The target is a sugar-binding domain-containing protein from Alphaproteobacteria.

Target sequence: MSSADLCQALRREPALERQFDMIRQARTIVFGLGGLGPESTIRFADIATDEEIDAYGEDGAKAVLICRFLDEEGNQITREFDKRMMGIELDELRAIPRRLCVAGGLSKLEAIRATLKGGYATHFVTDLETARALLKG

Starting binder: SVRDIFDNEEAVRELLRDALREAGIPPEDIEALVEAILAVSRRFGRRAVLLHFDPQGRIVGIHIIDLRRLR

Modelled complex:
């Protein structure tokens, strides 16, 4: 049984399905984001290999949020890893009316731009220097 | 840490709550945004920025929050 098959089976468990339904019905979500660089949290979460993550980068990924990958225009890049991920999808995220994104630092600027372009946040909290860069450049 | 940033953490939190209420943030979201602003402040300094977007992705609000002077 592959990890994707196990993930699908776990999604059908009544307790987990109730958890996902609660998230889908949430009126507010708080989330962060990261890039694909060597210090990105996704590389240390032990859920994807560096090779899998690099493949997203070669496809043009600039941001990771809720374990999903975005190109510079905020469009999702989908590969086999996405089938192994539990949790909501990006379209389900966007359906939540209040989406509070928190991220900071100039090193995340490309990832932040991609996330904002994709319309994933209704509110965004950052540091002044990063905000200045977002508004000027 | 929060202590390194502020002399009285609870007073700072209440000032943040007041600022967010004034910005029109719904009561149910205030505590989450307080924690987000404090997290940014711990890493990047005492000034945070809250951007608000319309459904078309355009900025409709900018709030600069100076955690030393929440007024």
């Amino acid at each position: 049984m592959s990890s994707a098959d196990l993930c699908q089976a776990l999604r059908r468990e009544p307790a987990l399905e109730r958890q996902f339904d609660m998230i889908r019905q949430a009126r507010t979500i708080v989330f962060g984001l990261g890039g694909l660089g060597p210090e990105s949290t996704i590389r240390f979460a032990d859920i994807a290999t560096d090779e899998e993550i690099d493949a997203y980068g070669e496809d043009g990924a600039k941001a990771v949020l809720i374990c999903r990958f975005l190109d510079e225009e905020g469009n999702q890049i989908t590969r086999e890893f996405d089938k192994r991920m539990m949790g909501i999808e990006l379209d389900e995220l966007r359906a939540i009316p209040r989406r509070l994104c928190v991220a900071g630092g100039l090193s995340k600027l490309e990832a932040i731009r991609a996330t904002l372009k994709g319309g994933y946040a209704t509110h965004f909290v950052t540091d002044l220097e990063t905000a200045r860069a977002l508004l000027k450049g | 840490s929060v202590r390194d940033i502020f002399d009285n953490e609870e007073a700072v939190r209440e000032l943040l709550r007041d600022a967010l209420r004034e910005a029109g943030i719904p009561p149910e979201d205030i505590e989450a945004l307080v924690e987000a602003i404090l997290a940014v402040s711990r890493r990047f300094g005492r000034r945070a920025v809250l951007l608000h977007f319309d459904p078309q992705g355009r900025i409709v609000g900018i709030h600069i929050i100076d955690l030393r002077r929440l007024r």

All structures and outcomes here are a model's predictions about the interface, not bench measurements.

## Mutant 1: F44N

Binder F44, in helix 2, lies against target G104, G105 and D127. Replacing it with asparagine is predicted to impair binding. The model finds no reliable placement for the mutant, probably because a small polar amide cannot cover the exposed glycine backbone as a flat ring does. The starting design stays.

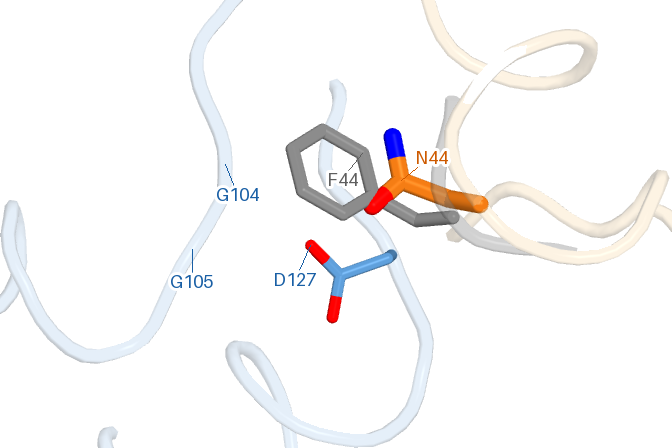
F44N, with the old side chain gray, the new one orange, and target G104, G105 and D127 blue. Only one of the repeated predictions is pictured each time, with dashes for its possible hydrogen bonds; the text counts only contacts that most of the models share.

## Mutant 2: A32I+V49M+F53R

Binder A32, in helix 2, grazes target V30. In strand 1, V49 contacts target L128 and A131, and F53 contacts target L116, T122 and F124. The mutant scores below the start and is dropped. Its contacts are uncertain, but putting a charge in F53's largely nonpolar site is one plausible cost.

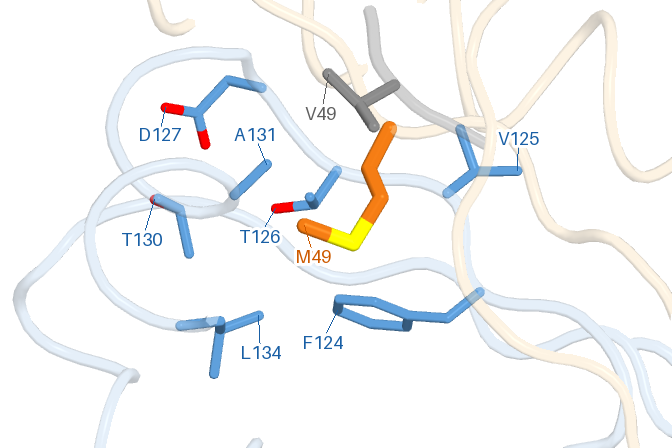
V49M, overlaid on the earlier design's pose, near target T126, A131 and L134.

## Mutant 3: I25M+F44V+A48G

Binder loop residue I25 and strand residue A48 only brush target H123 and T126, respectively, while F44 covers the target's glycine loop. These substitutions are expected to hurt and are not kept. No dependable pose emerges. Valine may cover too little of the loop, and glycine may loosen the strand.

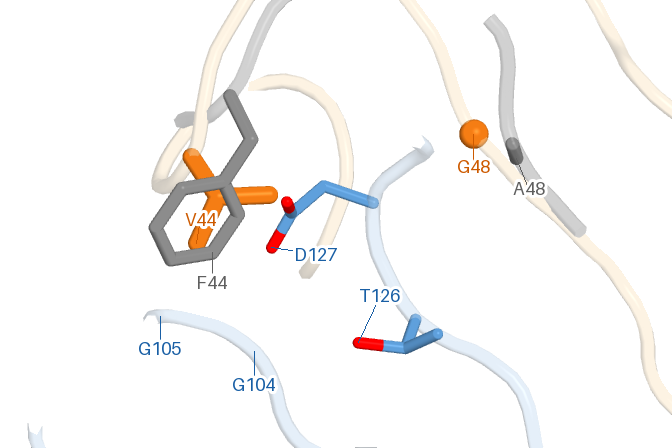
F44V+A48G with target G104, G105, T126 and D127.

## Mutant 4: A32L+L33F+L51I

In binder helix 2, A32 hardly reaches target V30 and L33 meets target L100. In strand 1, L51 rests on target F124 and hydrogen-bonds to its backbone. By the model, this mutant is far more likely to bind, and it becomes the best design so far.

L32 now contacts target T28 and V30, and F33 reaches target H123 as well as L100. I51 keeps only the backbone bond. Elsewhere, binder R47 gains a backbone bond to target L128, and L50 reaches target V125. Fuller nonpolar packing along the helix may explain the gain, though no single substitution can be credited.

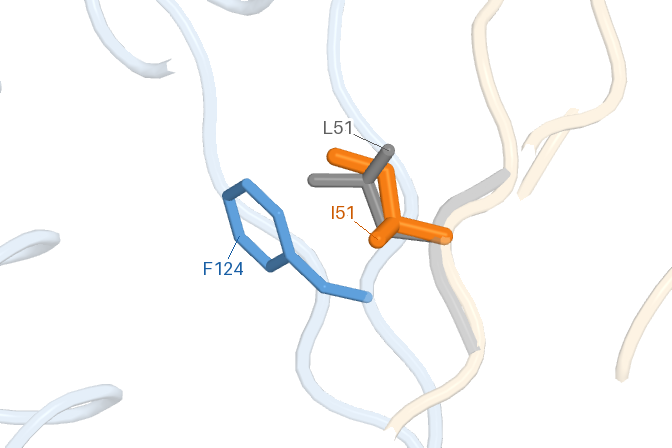
L51I beside target F124.

## Mutant 5: L32P+F44Y+L50A

Binder L32 touches target T28 and V30, F44 the glycine loop, and L50 target H123 and V125. The mutant scores far below the best design so far and is discarded. The model cannot place it with confidence. Proline probably disrupts helix 2, and alanine removes much of a packing side chain.

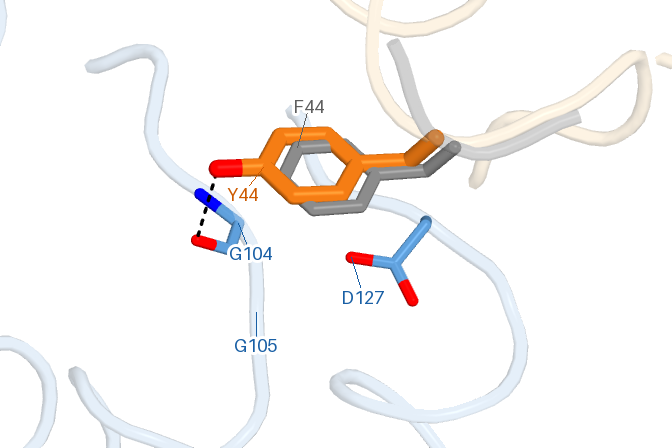
F44Y with target G104, G105 and D127.

## Mutant 6: L32A+F33I+R47P

Binder L32 and F33 cover target T28, V30, L100 and H123, while R47, in strand 1, contacts target L128. The combination is expected to hurt, so it is set aside.

P47 preserves both the packing and the backbone bond with target L128, but A32 and I33 make only glancing contact. Binder D29 loses target T28, and P26 loses target R98. New contacts, from binder E28 to target R98 and binder R46 to target D127 and E129, apparently do not offset the thinner helix packing.

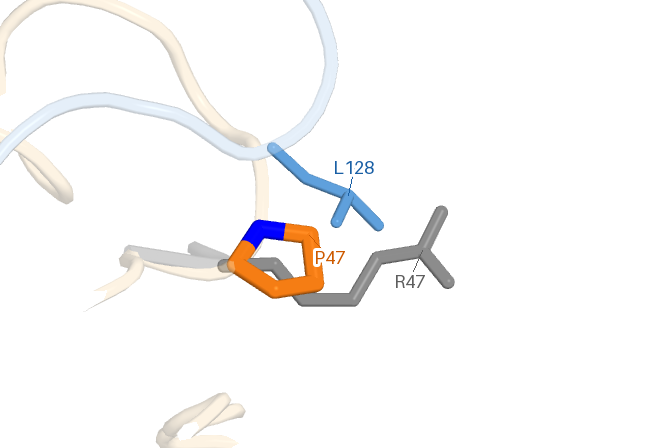
R47P beside target L128.

## Mutant 7: F44W+R47K+L50Q

Binder F44 sits on the target's glycine loop, R47 on target L128, and L50 on target H123 and V125. The model rates this mutant much less likely to bind, and it is dropped. Its pose is unresolved. Tryptophan may be too bulky, and glutamine too polar for leucine's place.

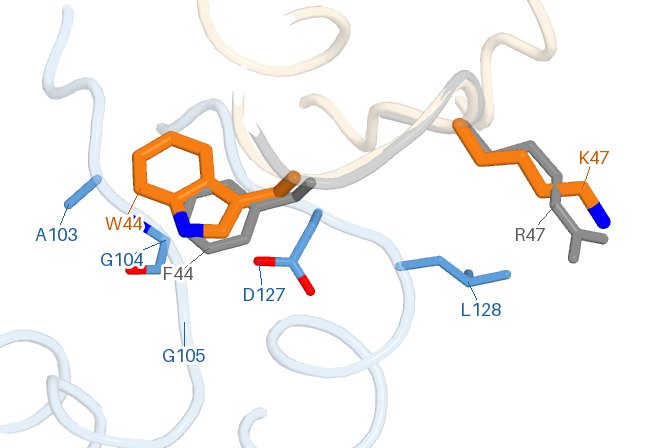
F44W+R47K with target G104, G105, D127 and L128.

## Mutant 8: I64L

Binder I64, in strand 2, has no consistent contact with the target. Leucine here is predicted to improve binding and is carried forward. L64 lightly touches target L128. Moving the branch farther from the backbone may ease that approach, although so faint a contact is only a partial explanation.

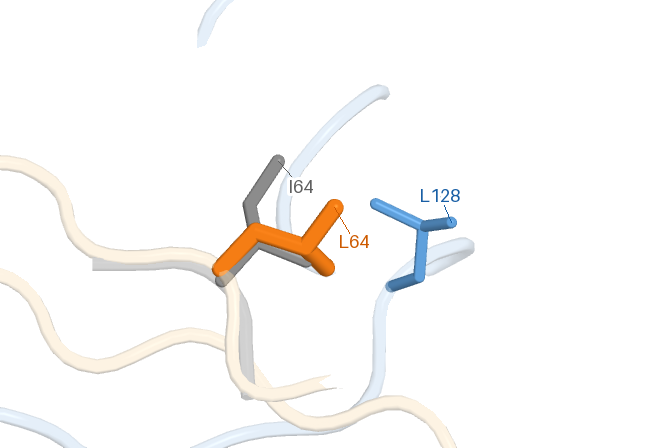
I64L near target L128.

## Mutant 9: V2R+F33H+R46L

Binder loop residues V2 and R46 make no lasting target contact, while F33 touches target L100 and H123. The mutant scores above the best design so far and replaces it.

H33 retains only target L100, R2 and L46 still have no regular partner, and binder A36 gains target V125. The helix may settle a little differently, but the contacts do not clearly explain the improvement.

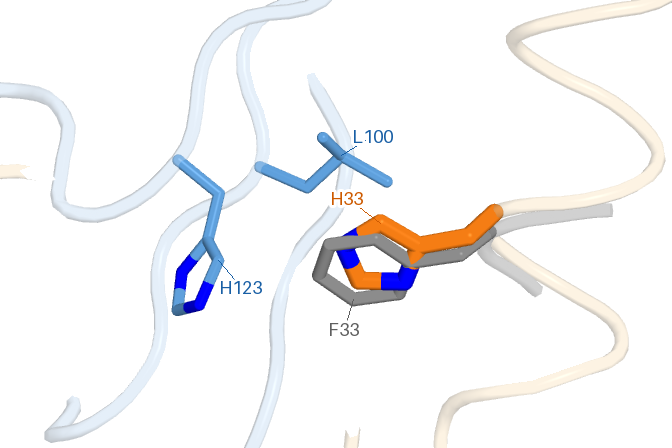
F33H with target L100 and H123.

## Mutant 10: E28M+A36D+R47V

In binder helix 2, E28 forms a salt bridge with target R98, and A36 nestles against target V102 and V125. Binder R47 contacts target L128, close to the like charge of target R132. A large loss in binding is predicted, and the mutant is rejected. No clear pose remains, perhaps because aspartate brings charge onto a nonpolar patch while methionine gives up the salt bridge.

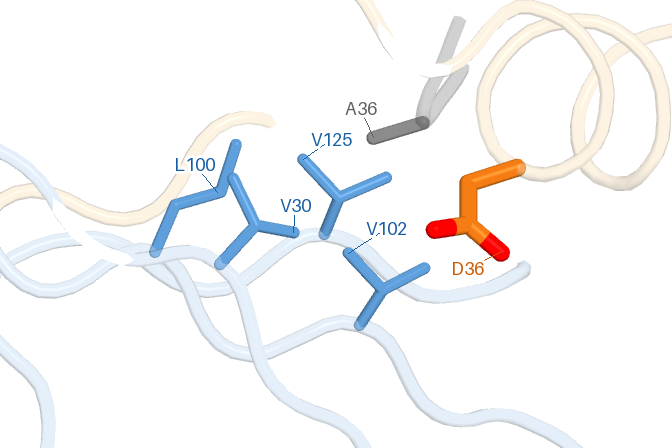
A36D, overlaid on the earlier design's pose, among target V30, L100, V102 and V125.

## Mutant 11: I51F+F53Y+I59M

Binder I51 pairs with the backbone of target F124, F53 lies against target L116, T122 and F124, and loop residue I59 skims target L135. Together the substitutions are expected to hurt badly, and none is kept. The new contacts cannot be read reliably. Tyrosine's hydroxyl may fit poorly, but its effect is not isolated.

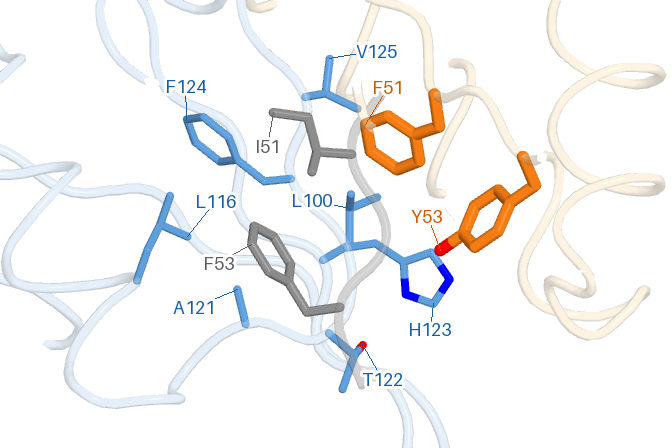
F53Y+I51F, overlaid on the earlier design's pose, near target L116, T122, H123 and F124.

## Mutant 12: A36E

Binder A36 faces target V102 and V125. Glutamate alone is predicted to impair binding severely, so alanine stays. The model no longer settles on a pose. The space between helix and target is probably too tight and nonpolar for a carboxylate, consistent with the mutant containing A36D.

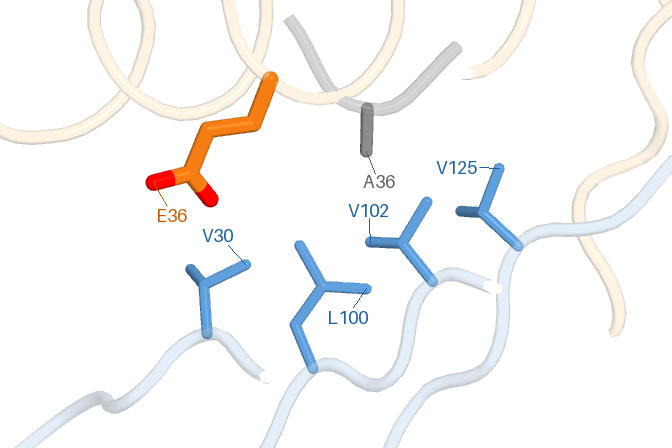
A36E, overlaid on the earlier design's pose, among target V30, L100, V102 and V125.

## Mutant 13: L32F+F44Y+I51L

Binder L32 meets target T28 and V30, F44 the glycine loop, and I51 the backbone of target F124. Scoring far below the best design so far, this mutant is dropped. It has no trustworthy placement. Since the starting design accommodates L51, the two enlarged side chains are the likelier causes.

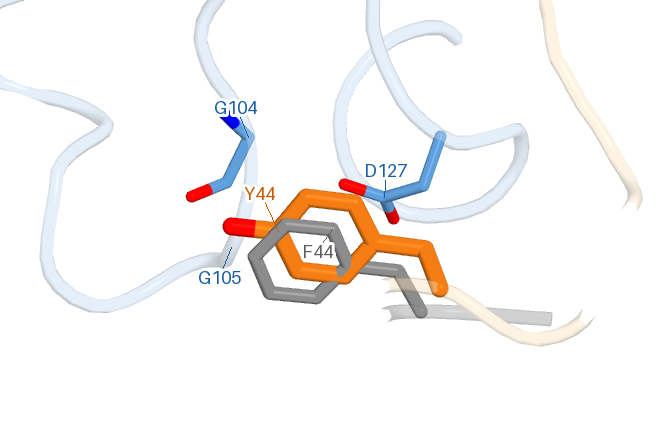
F44Y beside target G104, G105 and D127.

## Mutant 14: I37Y+R47M+F53S

Binder I37, in helix 2, touches target V125. R47 touches target L128, and F53 target L116, T122 and F124. Binding becomes far less likely, by the model, and the mutant is discarded. The complex is poorly defined. Serine may leave the ring's site empty, while tyrosine may crowd the helix face.

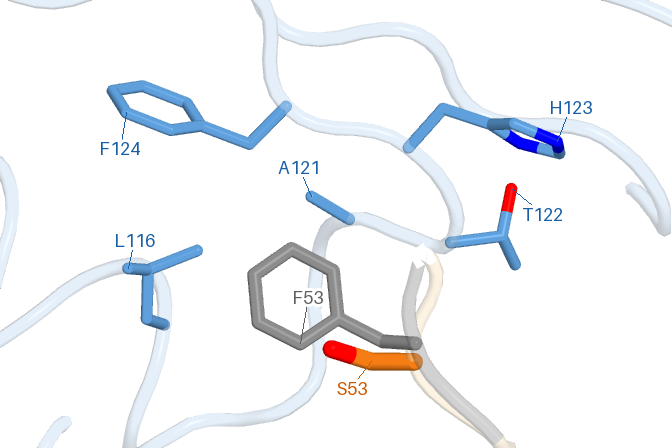
F53S with target L116, T122 and F124.

## Mutant 15: A36V+L50V+I51F

Binder A36 contacts target V102 and V125, L50 contacts target H123 and V125, and I51 bonds to the backbone of target F124. The set is expected to hurt greatly and is not carried forward.

V50 keeps its partners, and F51 adds packing against target F124, A131 and L135. However, V36 shifts to target L100, and binder L32 picks up target R98. Binder E28 loses its salt bridge, and D29 loses target T28. Valine may push the helix out of position, outweighing the extra strand contacts.

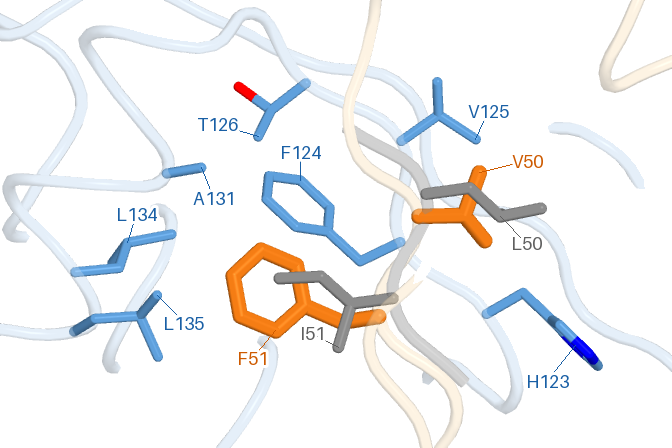
I51F+L50V with target H123, F124, V125, A131 and L135.

## Mutant 16: V40H+F44Y+V49T

Binder V40, in helix 2, lies over target V125, T126 and D127, with F44 on the nearby glycine loop. V49 bonds to the backbone of target T126 and touches target L128 and A131. These substitutions are predicted to impair binding sharply and are rejected. With the pose uncertain, added polarity at three packing positions is only a possible explanation.

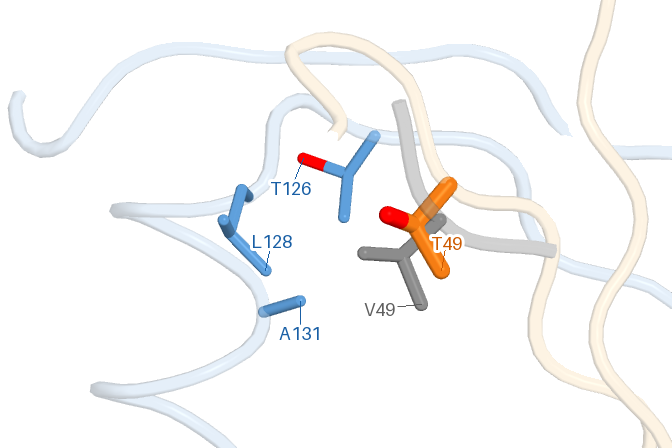
V49T with target T126, L128 and A131.

## Mutant 17: I37V+L50K+I59L

Binder I37 and L50 share target V125, L50 also meets target H123, and I59 grazes target L135. The mutant scores far below the best design so far, which stands. The model finds no convincing arrangement, possibly because lysine would bury a charge.

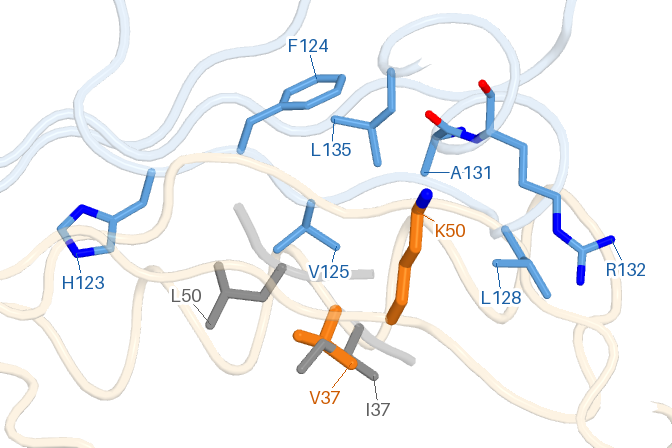
L50K+I37V, overlaid on the earlier design's pose, near target H123, F124 and V125.

## Final design

The best design overall is mutant 9, which carries V2R+A32L+L33H+R46L+L51I+I64L relative to the start. It scores far above the starting design, and its interface is confidently predicted.

Final binder: SRRDIFDNEEAVRELLRDALREAGIPPEDIELHVEAILAVSRRFGLRAVLIHFDPQGRIVGIHLIDLRRLR

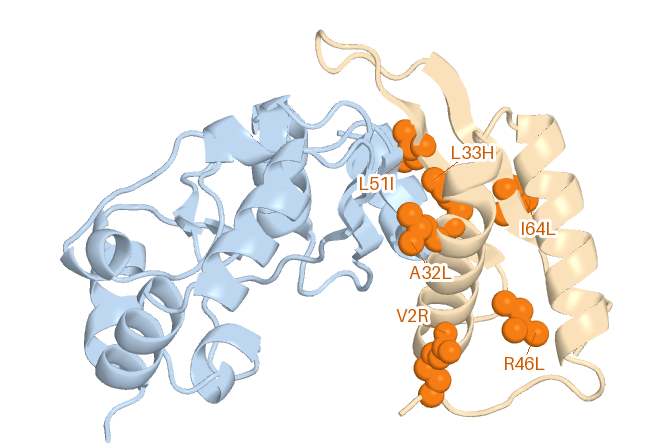
The final complex, with the target pale blue, the binder pale orange, and side chains that differ from the start as orange spheres.

## What this target wants

The predictions favor a binder strand that pairs edge to edge with the target, with backbone bonds from binder 47, 49, 51 and 53 to target L128, T126, F124 and T122, respectively. Nonpolar V49, L50, I51 and F53 appear to suit this strand, though the evidence comes from combined substitutions. In strand 2, binder I62 covers target L135, and leucine is favored over isoleucine at 64, beside target L128.

Along binder helix 2, the favored pattern is leucine at 32, histidine or phenylalanine at 33, a small alanine at 36, aliphatic residues at 37 and 40, and phenylalanine at 44 over the target's glycine loop. Acidic binder E28 and D29 complement target R98.

The clearest substitutions to avoid are A36E and F44N, each predicted to impair binding on its own. Combined mutants also argue against other replacements at binder 36, 44 and 53, polar residues at 50, and proline in the middle of the helix.